User: The target is beta-crystallin A2, a structural protein of the eye lens: MREGGEAHYKDPHARPTRSLSDFRQYNPHPTRGMSSAPAPGPAPASLTLWDEEDFQGRRCRLLSDCANIAERGGLRRVRSVKVENGAWVAFEYPDFQGQQFILEKGDYPRWSAWSGSGGHHSDQLLSFRPVLCANHSDSRVTLFEGENFQGSKFELSDDYPSLPSMGWASKDVGSLKVSSGAWVAYQYPGYRGYQYVLERDRHSGEFRTYSEFGTQAHTGLLQSIRRVQH

The starting design is an 89-residue minibinder: GLEELKKRKKELLKEIKDVYGKKAVKIVKGLLKLVEKNPNASPKDLNKILKKYIDKFDLSYQIIYQIGYEVSMFAPLFIKEIKEFLKEQ

The two are predicted to dock like this:
């Protein structure tokens, strides 16, 4: 049912939550929101942000997308994070732009906890959204050498700390399809470099060129990939 | 031999400390002891152990997965050296 009005339109990334400054609770299965199945409790996604390291200073709690944290709670910066439920993606700039950093359940007392070694340094996190569809029982992604799903392919259902060591000789991935679950891919072996959170619920799981991996992507360089942890 | 193994272990631990800090050194030392006792431990065995340290040492999944990769690249050399030493016994 593709042609419904305009609100959800066109292509997967045109499904903006817009939310933007909206702090509504967020269902991790936000398919179209409300089917009758889920119990009416609070959304499972939950994230708390602080403007100082080690969970000090002013804080702000998010239960759904936030397109601009500076506007929501007056936080000018984020220096520590606790993920209480779900997994989240943090972005360097408002409106989900710039570098991406995966935030999984647990504590992040300072920027190095989300950047890791070999990441591009940034302690600027200004927008946040939950991972929409973490996989259930079967996580699967297919990598393609060329753009638009062309060329040699390699199907993954597990973590790969080094794609070159497994016979993927190219440095680049031209395109990819997420059949299920949510993944985080990295430029270099060992989960280093830019992070790209790749979900079945984004772009309908179809990432046709490197520019769809993230707004900070300058090439299709991807050499490690792992499943998002809940 | 044994002296070369000690040297490579020291180099790994120094790199871990410089990049990830003292808490990570503790974790890596524990993993290497496990590898010494179980030379056939797989990368999955190591990752399972690493995940148990998340709550104990307050380390993120991002850091834990990176550490796991570093150990997994080192461990085969470590195991090989141990097996060669034991064969000379």
């Amino acid at each position: 049912m593709r042609e419904g009005g305009e609100a959800h339109y066109k292509d997967p990334h045109a499904r903006p939550t817009r939310s933007l400054s909206d702090f509504r609770q967020y269902n991790p299965h936000p398919t179209r929101g409300m089917s009758s199945a889920p119990a009416p409790g609070p959304a499972p996604a939950s994230l708390t942000l602080w403007d100082e390291e080690d969970f000090q200073g002013r804080r702000c709690r998010l239960l759904s997308d936030c397109a601009n944290i500076a506007e929501r709670g007056g936080l000018r910066r984020v220096r520590s994070v606790k993920v209480e439920n779900g997994a989240w993606v943090a972005f360097e700039y408002p409106d989900f732009q710039g570098q991406q950093f995966i935030l999984e359940k647990g504590d992040y007392p300072r920027w190095s906890a989300w950047s890791g070694s070999g990441g591009h340094h940034s302690d600027q996190l200004l927008s946040f959204r939950p991972v929409l569809c973490a996989n259930h029982s079967d996580s699967r992604v297919t990598l393609f050498e060329g753009e638009n799903f062309q060329g040699s392919k390699f199907e993954l259902s597990d973590d790969y700390p080094s794609l070159p060591s497994m016979g993927w000789a190219s440095k680049d991935v031209g395109s990819l399809k997420v059949s299920s679950g949510a993944w985080v891919a990295y430029q270099y072996p060992g989960y280093r470099g830019y992070q790209y959170v790749l979900e079945r619920d984004r772009h309908s799981g179809e990432f046709r060129t490197y520019s769809e991996f993230g707004t900070q992507a300058h090439t299709g360089l991807l050499q490690s990939i792992r499943r998002v942890q809940h | 031999g044994l002296e070369e193994l000690k040297k490579r272990k020291k180099e790994l631990l120094k790199e871990i400390k410089d990049v990830y800090g003292k808490k990570a050194v503790k974790i890596v030392k524990g993993l290497l002891k496990l590898v010494e006792k179980n030379p056939n431990a797989s990368p999955k065995d190591l990752n399972k152990i690493l995940k148990k340290y998340i709550d104990k040492f307050d380390l993120s999944y991002q850091i834990i997965y990176q550490i796991g990769y570093e150990v997994s690249m080192f461990a085969p050399l470590f195991i090989k050296e141990i097996k060669e030493f034991l064969k000379e016994q």

Where does it sit?

Model: The structures are computed, so every binding effect here is a prediction rather than a measurement. The site includes the target's Glu104 to Ser117, Asp158 to Ser162, Tyr186 to Arg192, Arg226 and Gln229. The binder meets it mainly with its fourth helix and the preceding loop. Its Tyr20, in the first helix, hydrogen-bonds to the target's Arg192, while its Lys44 and Glu70 form salt bridges with the target's Asp158 and Arg192.

Residues I number above 100 belong to the target, and the rest to the binder. Each mutant is built from and compared with the template, the best design so far.

User: What happens with tyrosine 20 to arginine, isoleucine 63 to threonine and tyrosine 69 to tryptophan?

Model: Predicted affinity falls, so the template stays. Arg20 loses the tyrosine's contact with Ser117 and its hydrogen bond to Arg192, which may repel another positive charge. Position 63 only grazes the target either way. The binder shifts, and Trp69 keeps Pro161 and Gly190 but trades Pro189 for Ser162. No single mutation can be blamed.

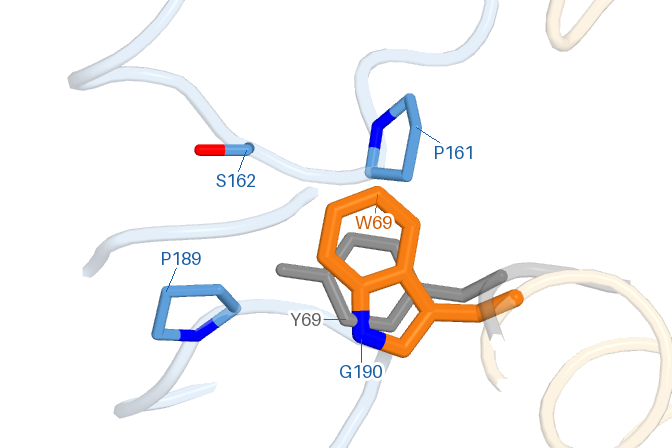
Tyrosine 69 to tryptophan, with the old side chain gray, the new one orange and the target's Pro161, Ser162, Pro189 and Gly190 blue. Dashes in these pictures mark polar contacts in a single prediction; some don't hold up in repeat predictions, and the text doesn't count them.

User: And glutamine 62 to leucine with tyrosine 65 to tryptophan?

Model: This mutant is far less likely to bind, by the model, and has no reliable placement on the target. Both positions are in the fourth helix. In the template, Gln62 hydrogen-bonds to Tyr186 and the backbone of Tyr191, while Tyr65 lies against Tyr191 and Arg226 and hydrogen-bonds to Gln229. Either replacement could disturb that network.

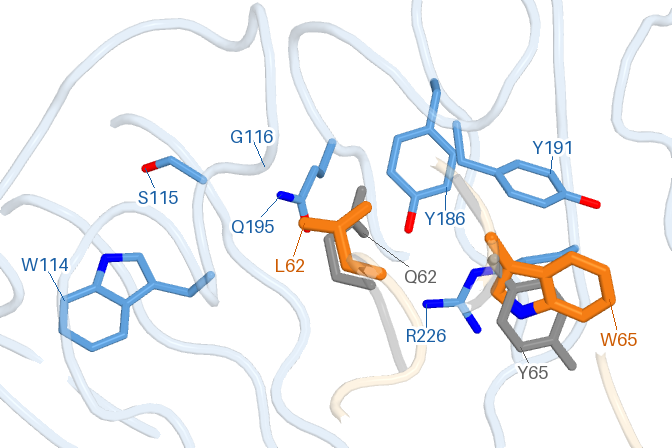
Glutamine 62 to leucine and tyrosine 65 to tryptophan, with the target's Tyr186, Tyr191 and Arg226.

User: What about aspartate 58 to tyrosine, glutamine 62 to tyrosine and tyrosine 65 to aspartate?

Model: Predicted affinity decreases sharply, and the binder's position becomes uncertain. Replacing Asp58, in the loop, removes a negative charge near Asp107. However, Tyr62 may be too bulky for the glutamine's space, and Asp65 has no ring to lay against Tyr191.

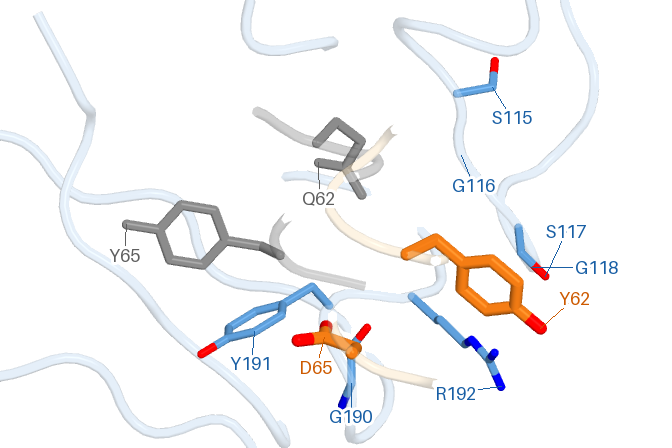
Glutamine 62 to tyrosine and tyrosine 65 to aspartate, overlaid on the template's pose, with the target's Gly116, Tyr191 and Arg192.

User: How does serine 60 to methionine fare with glutamine 62 to valine?

Model: The predicted effect is strongly negative, with no dependable complex to inspect. The template's small Ser60 nestles against Tyr108 and hydrogen-bonds to the backbone of Ala113. Methionine is longer and lacks the hydroxyl, and valine cannot make the glutamine's hydrogen bonds.

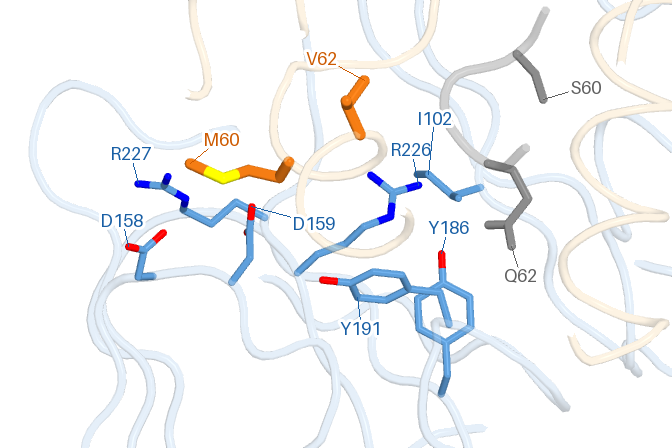
Serine 60 to methionine and glutamine 62 to valine, overlaid on the template's pose, with the target's Tyr186, Tyr191 and Arg226.

User: What about glutamine 62 to leucine with isoleucine 64 to valine?

Model: Predicted affinity rises, and this mutant becomes the template. Leu62 gives up the glutamine's hydrogen bonds and rests against Ser115, Gly116 and Tyr186, suggesting that a medium-sized nonpolar side chain suits this spot. The binder shifts, and Gln66 no longer leans on Tyr191. Position 64 has no lasting target contact before or after, though it could contribute indirectly. Since leucine is tolerated here, Trp65 looks the likelier problem in the earlier pairing.

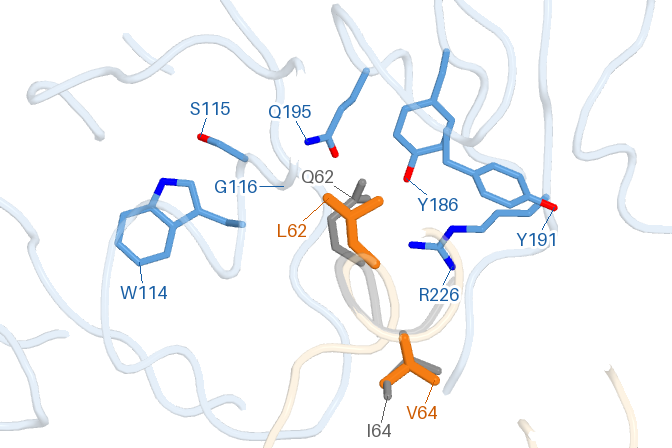
Glutamine 62 to leucine and isoleucine 64 to valine, with the target's Ser115, Gly116 and Tyr186.

User: And serine 60 to alanine with leucine 62 to glutamine?

Model: Predicted affinity drops steeply, and no trustworthy binding position emerges. The starting design has a defined interface with Gln62, so suspicion falls on Ala60. Alanine is small enough, but lacks the hydroxyl that probably secures the loop to the backbone of Ala113.

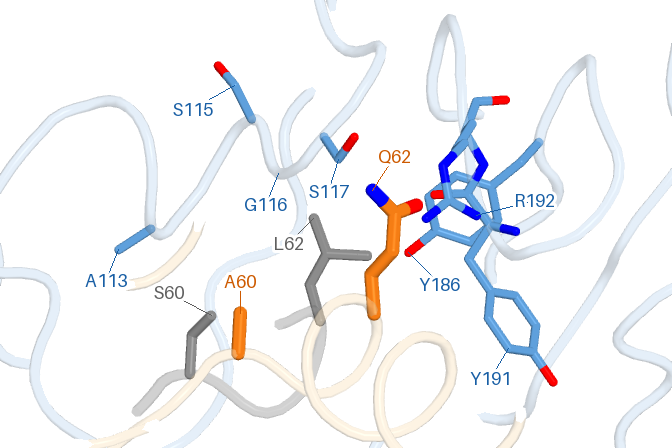
Serine 60 to alanine and leucine 62 to glutamine, overlaid on the template's pose, with the target's Ala113, Gly116 and Tyr186.

User: What comes of aspartate 58 to leucine, leucine 62 to phenylalanine and glutamine 66 to leucine?

Model: By the model, binding is much less likely, and the arrangement is unresolved. The template's Gln66 hydrogen-bonds to the backbones of Ser117 and Tyr191, which a leucine side chain cannot do. Phe62 may also crowd the space by Tyr186. Any benefit of removing the charge near Asp107 is hidden.

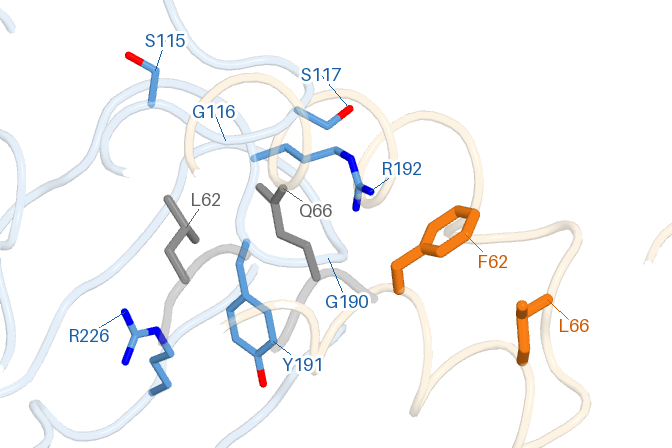
Leucine 62 to phenylalanine and glutamine 66 to leucine, overlaid on the template's pose, with the target's Gly116, Ser117 and Tyr191.

User: How about tyrosine 65 to lysine with glutamate 70 to leucine?

Model: Predicted affinity decreases. In a shifted complex, Lys65 still reaches Tyr191 but loses Arg226 and the hydrogen bond to Gln229. Leu70 only brushes Arg192, where the glutamate forms a salt bridge. Both losses plausibly matter, despite a new contact between Tyr61 and Arg226.

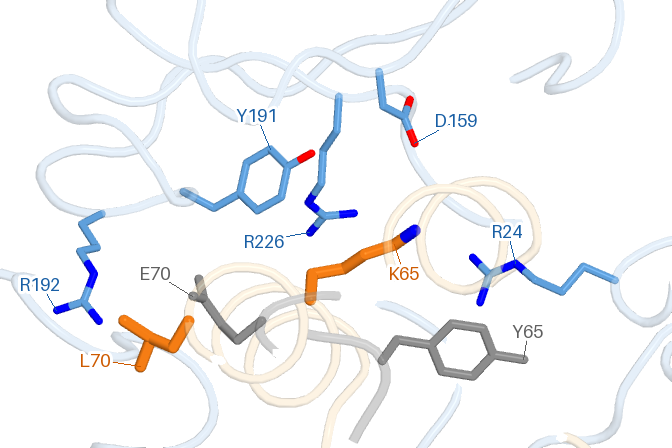
Tyrosine 65 to lysine and glutamate 70 to leucine, with the template overlaid on the new pose and the target's Tyr191, Arg192 and Arg226.

User: What about serine 42 to threonine, aspartate 45 to glutamate and tyrosine 61 to asparagine?

Model: The predicted effect is positive, making this the new template. Tyr61, in the fourth helix, lies against Glu104 and Gln229. The smaller Asn61 leaves Gln229 but hydrogen-bonds to Glu104, a natural partner for its amide. The binder shifts, bringing Glu15 in the first helix against Ser112 and Gly116. Positions 42 and 45 make no steady target contact, so Asn61 is the likeliest contributor, though it is not tested alone.

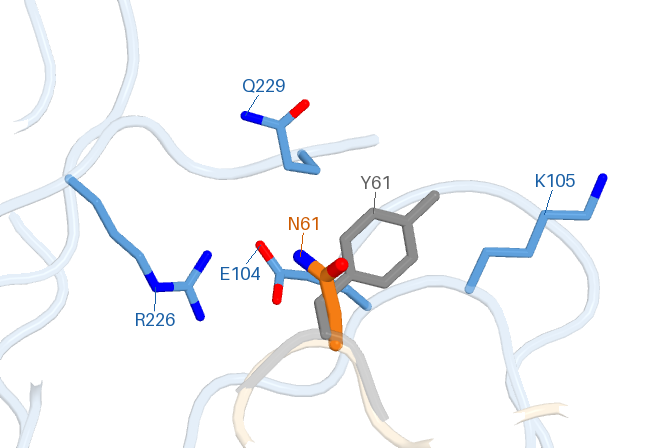
Tyrosine 61 to asparagine, with the target's Glu104, Arg226 and Gln229.

User: And valine 19 to tryptophan, tyrosine 65 to tryptophan and tyrosine 69 to phenylalanine?

Model: Predicted affinity falls a long way, leaving no credible docked structure. The template's Val19 fits against Pro109, Ser112 and Ala113, where tryptophan may be too large. Trp65 again replaces the hydrogen-bonding partner of Gln229. Phe69 keeps a ring for Pro161 and Pro189 and seems the mildest change, but the effects cannot be separated.

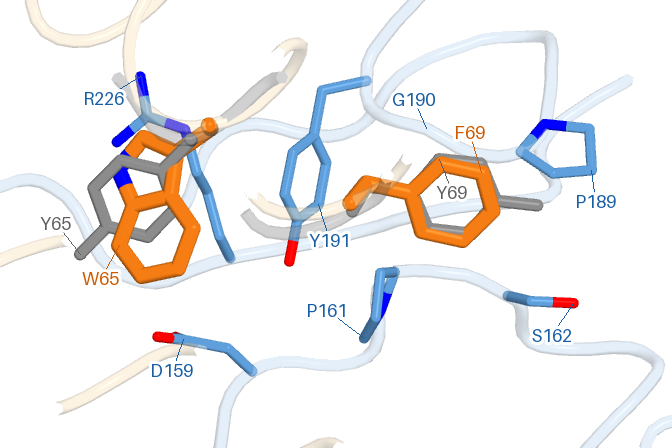
Tyrosine 65 to tryptophan and tyrosine 69 to phenylalanine, with the target's Pro161, Pro189, Tyr191 and Arg226.

User: What happens with tyrosine 20 to phenylalanine and asparagine 61 to tyrosine?

Model: The mutant is much less likely to bind, by the model. Tyr61 regains Gln229 but forfeits the hydrogen bond to Glu104. Whereas Tyr20 skims Pro109 and Arg110, Phe20 settles against Gly116 and Ser117. As the binder shifts, two first-helix contacts disappear: Arg8 with Arg192, and Leu12 with Ser117.

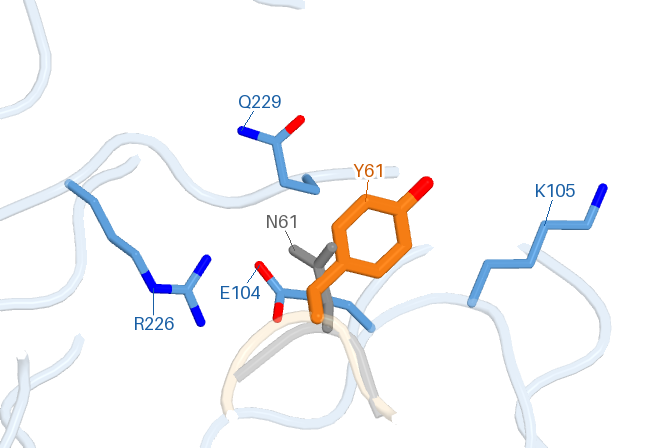
Asparagine 61 to tyrosine, with the target's Glu104, Arg226 and Gln229.

User: What about proline 43 to valine with glutamate 81 to isoleucine?

Model: Predicted affinity decreases greatly. These positions, in the third and fifth helices, have no steady target contact before or after, so their contacts do not explain it. The binder moves, and Arg8 and Leu12 again lose their partners, perhaps through a change in how its helices sit together.

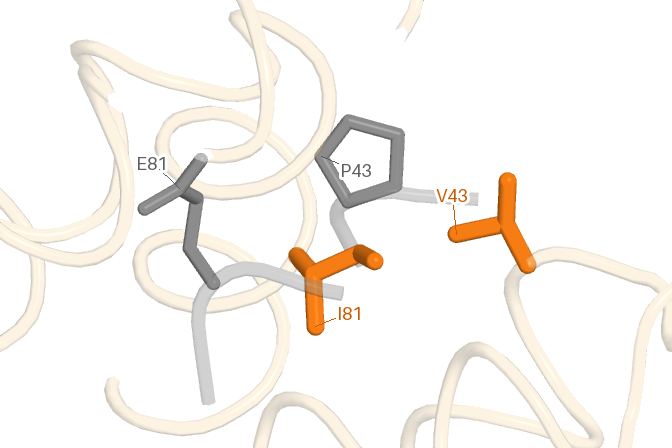
Proline 43 to valine and glutamate 81 to isoleucine, with the template overlaid on the new pose and no target residue close enough to draw.

User: And leucine 12 to isoleucine with asparagine 61 to tyrosine?

Model: The predicted effect is heavily negative. Ile12, branched closer to its backbone, lacks the leucine's contact with Ser117, and Tyr61 again makes no hydrogen bond to Glu104. The shifted binder gains a hydrogen bond from Tyr65 to Asp159, but Glu15 leaves Ser112 and Gly116, and Lys51 comes near the like-charged Arg227.

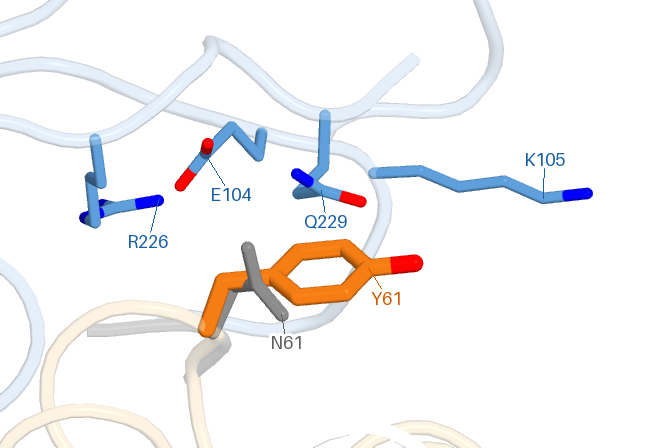
Asparagine 61 to tyrosine, beside the target's Glu104, Lys105 and Gln229.

User: How does arginine 8 to glutamate do with serine 72 to glycine?

Model: Predicted affinity falls. Arg8 lies against Arg192 despite their matching charges, so glutamate might seem a better partner, yet Glu8 makes no lasting contact. The binder shifts, with Asn47 gaining Pro161 and Tyr191 while Leu12 and Glu15 lose contacts. Position 72 stays off the target, but glycine could loosen the fourth helix.

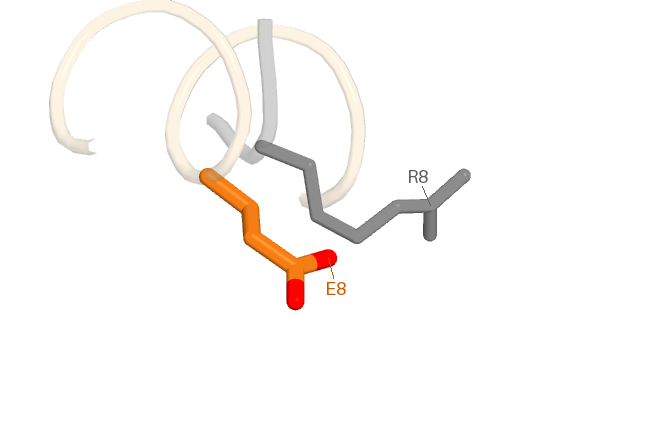
Arginine 8 to glutamate, with the template overlaid on the new pose and no target residue close enough to draw.

User: What about tyrosine 20 to phenylalanine with phenylalanine 78 to leucine?

Model: Binding becomes far less likely, by the model. Phe20 moves to Ser117, as does Val19, while Arg8 and Leu12 lose their contacts. Position 78, in the fifth helix, has no steady target contact either way. Both Phe20 mutants so far shift similarly, but so does one that keeps Tyr20, so the missing hydroxyl is only a possible cause.

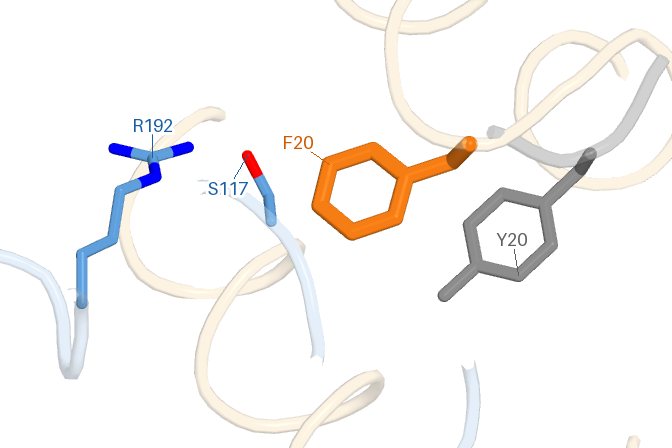
Tyrosine 20 to phenylalanine, with the template overlaid on the new pose and the target's Ser117 and Arg192.

User: And aspartate 58 to histidine with glutamate 81 to isoleucine?

Model: Predicted affinity decreases markedly. Locally the change looks attractive, since His58 replaces a like-charge encounter with a hydrogen bond to Asp107. But the binder shifts, and Arg8 and Leu12 lose their contacts. That also happens in the other mutant carrying Ile81, so histidine may not be responsible.

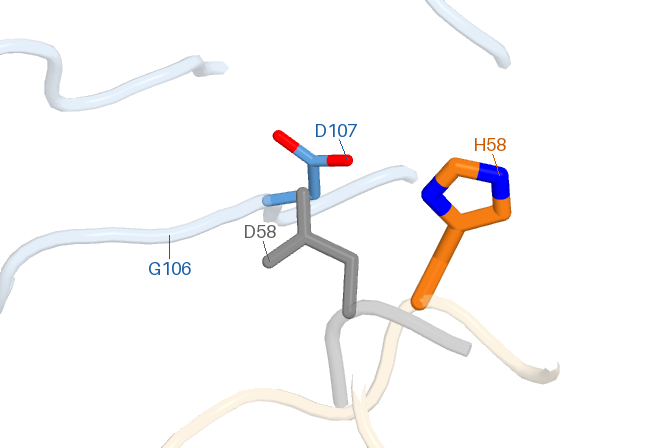
Aspartate 58 to histidine, with the target's Gly106 and Asp107.

User: What about tyrosine 20 to phenylalanine, aspartate 58 to histidine and asparagine 61 to tyrosine?

Model: Predicted affinity falls substantially. His58 touches Asp107 and forms a backbone-to-backbone hydrogen bond with it, but Phe20 finds no steady partner and Tyr61 lacks the hydrogen bond to Glu104. Although Ile63 gains Gly116, Arg8, Leu12 and Glu15 each lose a contact. Every return to Tyr61 fares badly, which supports asparagine, though other mutations always accompany it.

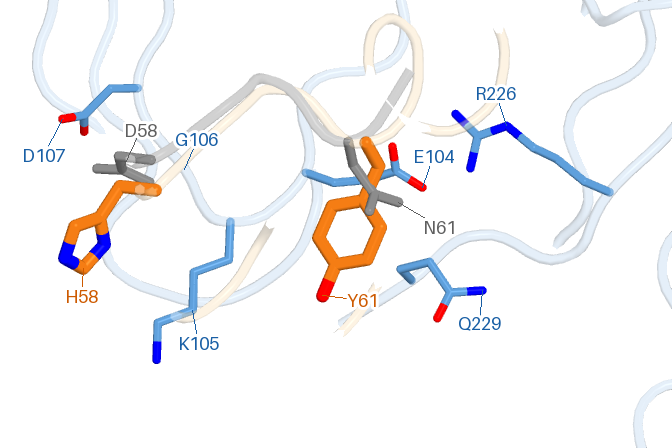
Aspartate 58 to histidine and asparagine 61 to tyrosine, with the target's Glu104, Asp107 and Gln229.

User: Which design is best overall?

Model: The template carrying Thr42, Glu45, Asn61, Leu62 and Val64 has a confidently modeled interface and far higher predicted affinity than the start: GLEELKKRKKELLKEIKDVYGKKAVKIVKGLLKLVEKNPNATPKELNKILKKYIDKFDLSNLIVYQIGYEVSMFAPLFIKEIKEFLKEQ

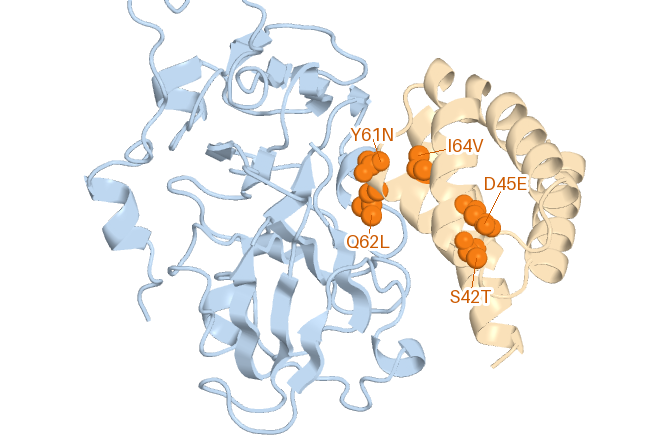
The final complex, with the target pale blue, the binder pale orange and side chains that differ from the start as orange spheres.

User: What does this target want from a binder?

Model: The predictions favor an interface centered on the fourth helix and its preceding loop. They favor a small hydroxyl side chain at 60 for the backbone of Ala113, a short amide at 61 for Glu104, and a medium-sized nonpolar leucine at 62 against Gly116 and Tyr186. The best design also keeps Tyr65 against Tyr191, Arg226 and Gln229, Gln66 bonded to the target's backbone, and Tyr69 against Pro161 and Pro189. Lys44 and Glu70 supply opposite charges for Asp158 and Arg192, while Arg8, Leu12, Glu15 and Val19 add a second contact surface along the first helix.

The predictions disfavor mutants with aromatic rings at 61 or 62, or with replacements for Tyr20, Ser60, Tyr65 or Gln66. Those that remove the like charges at 8 or 58 bring no gain, and mutations away from the interface can be costly. Because the mutations all come in groups, these preferences remain inferences.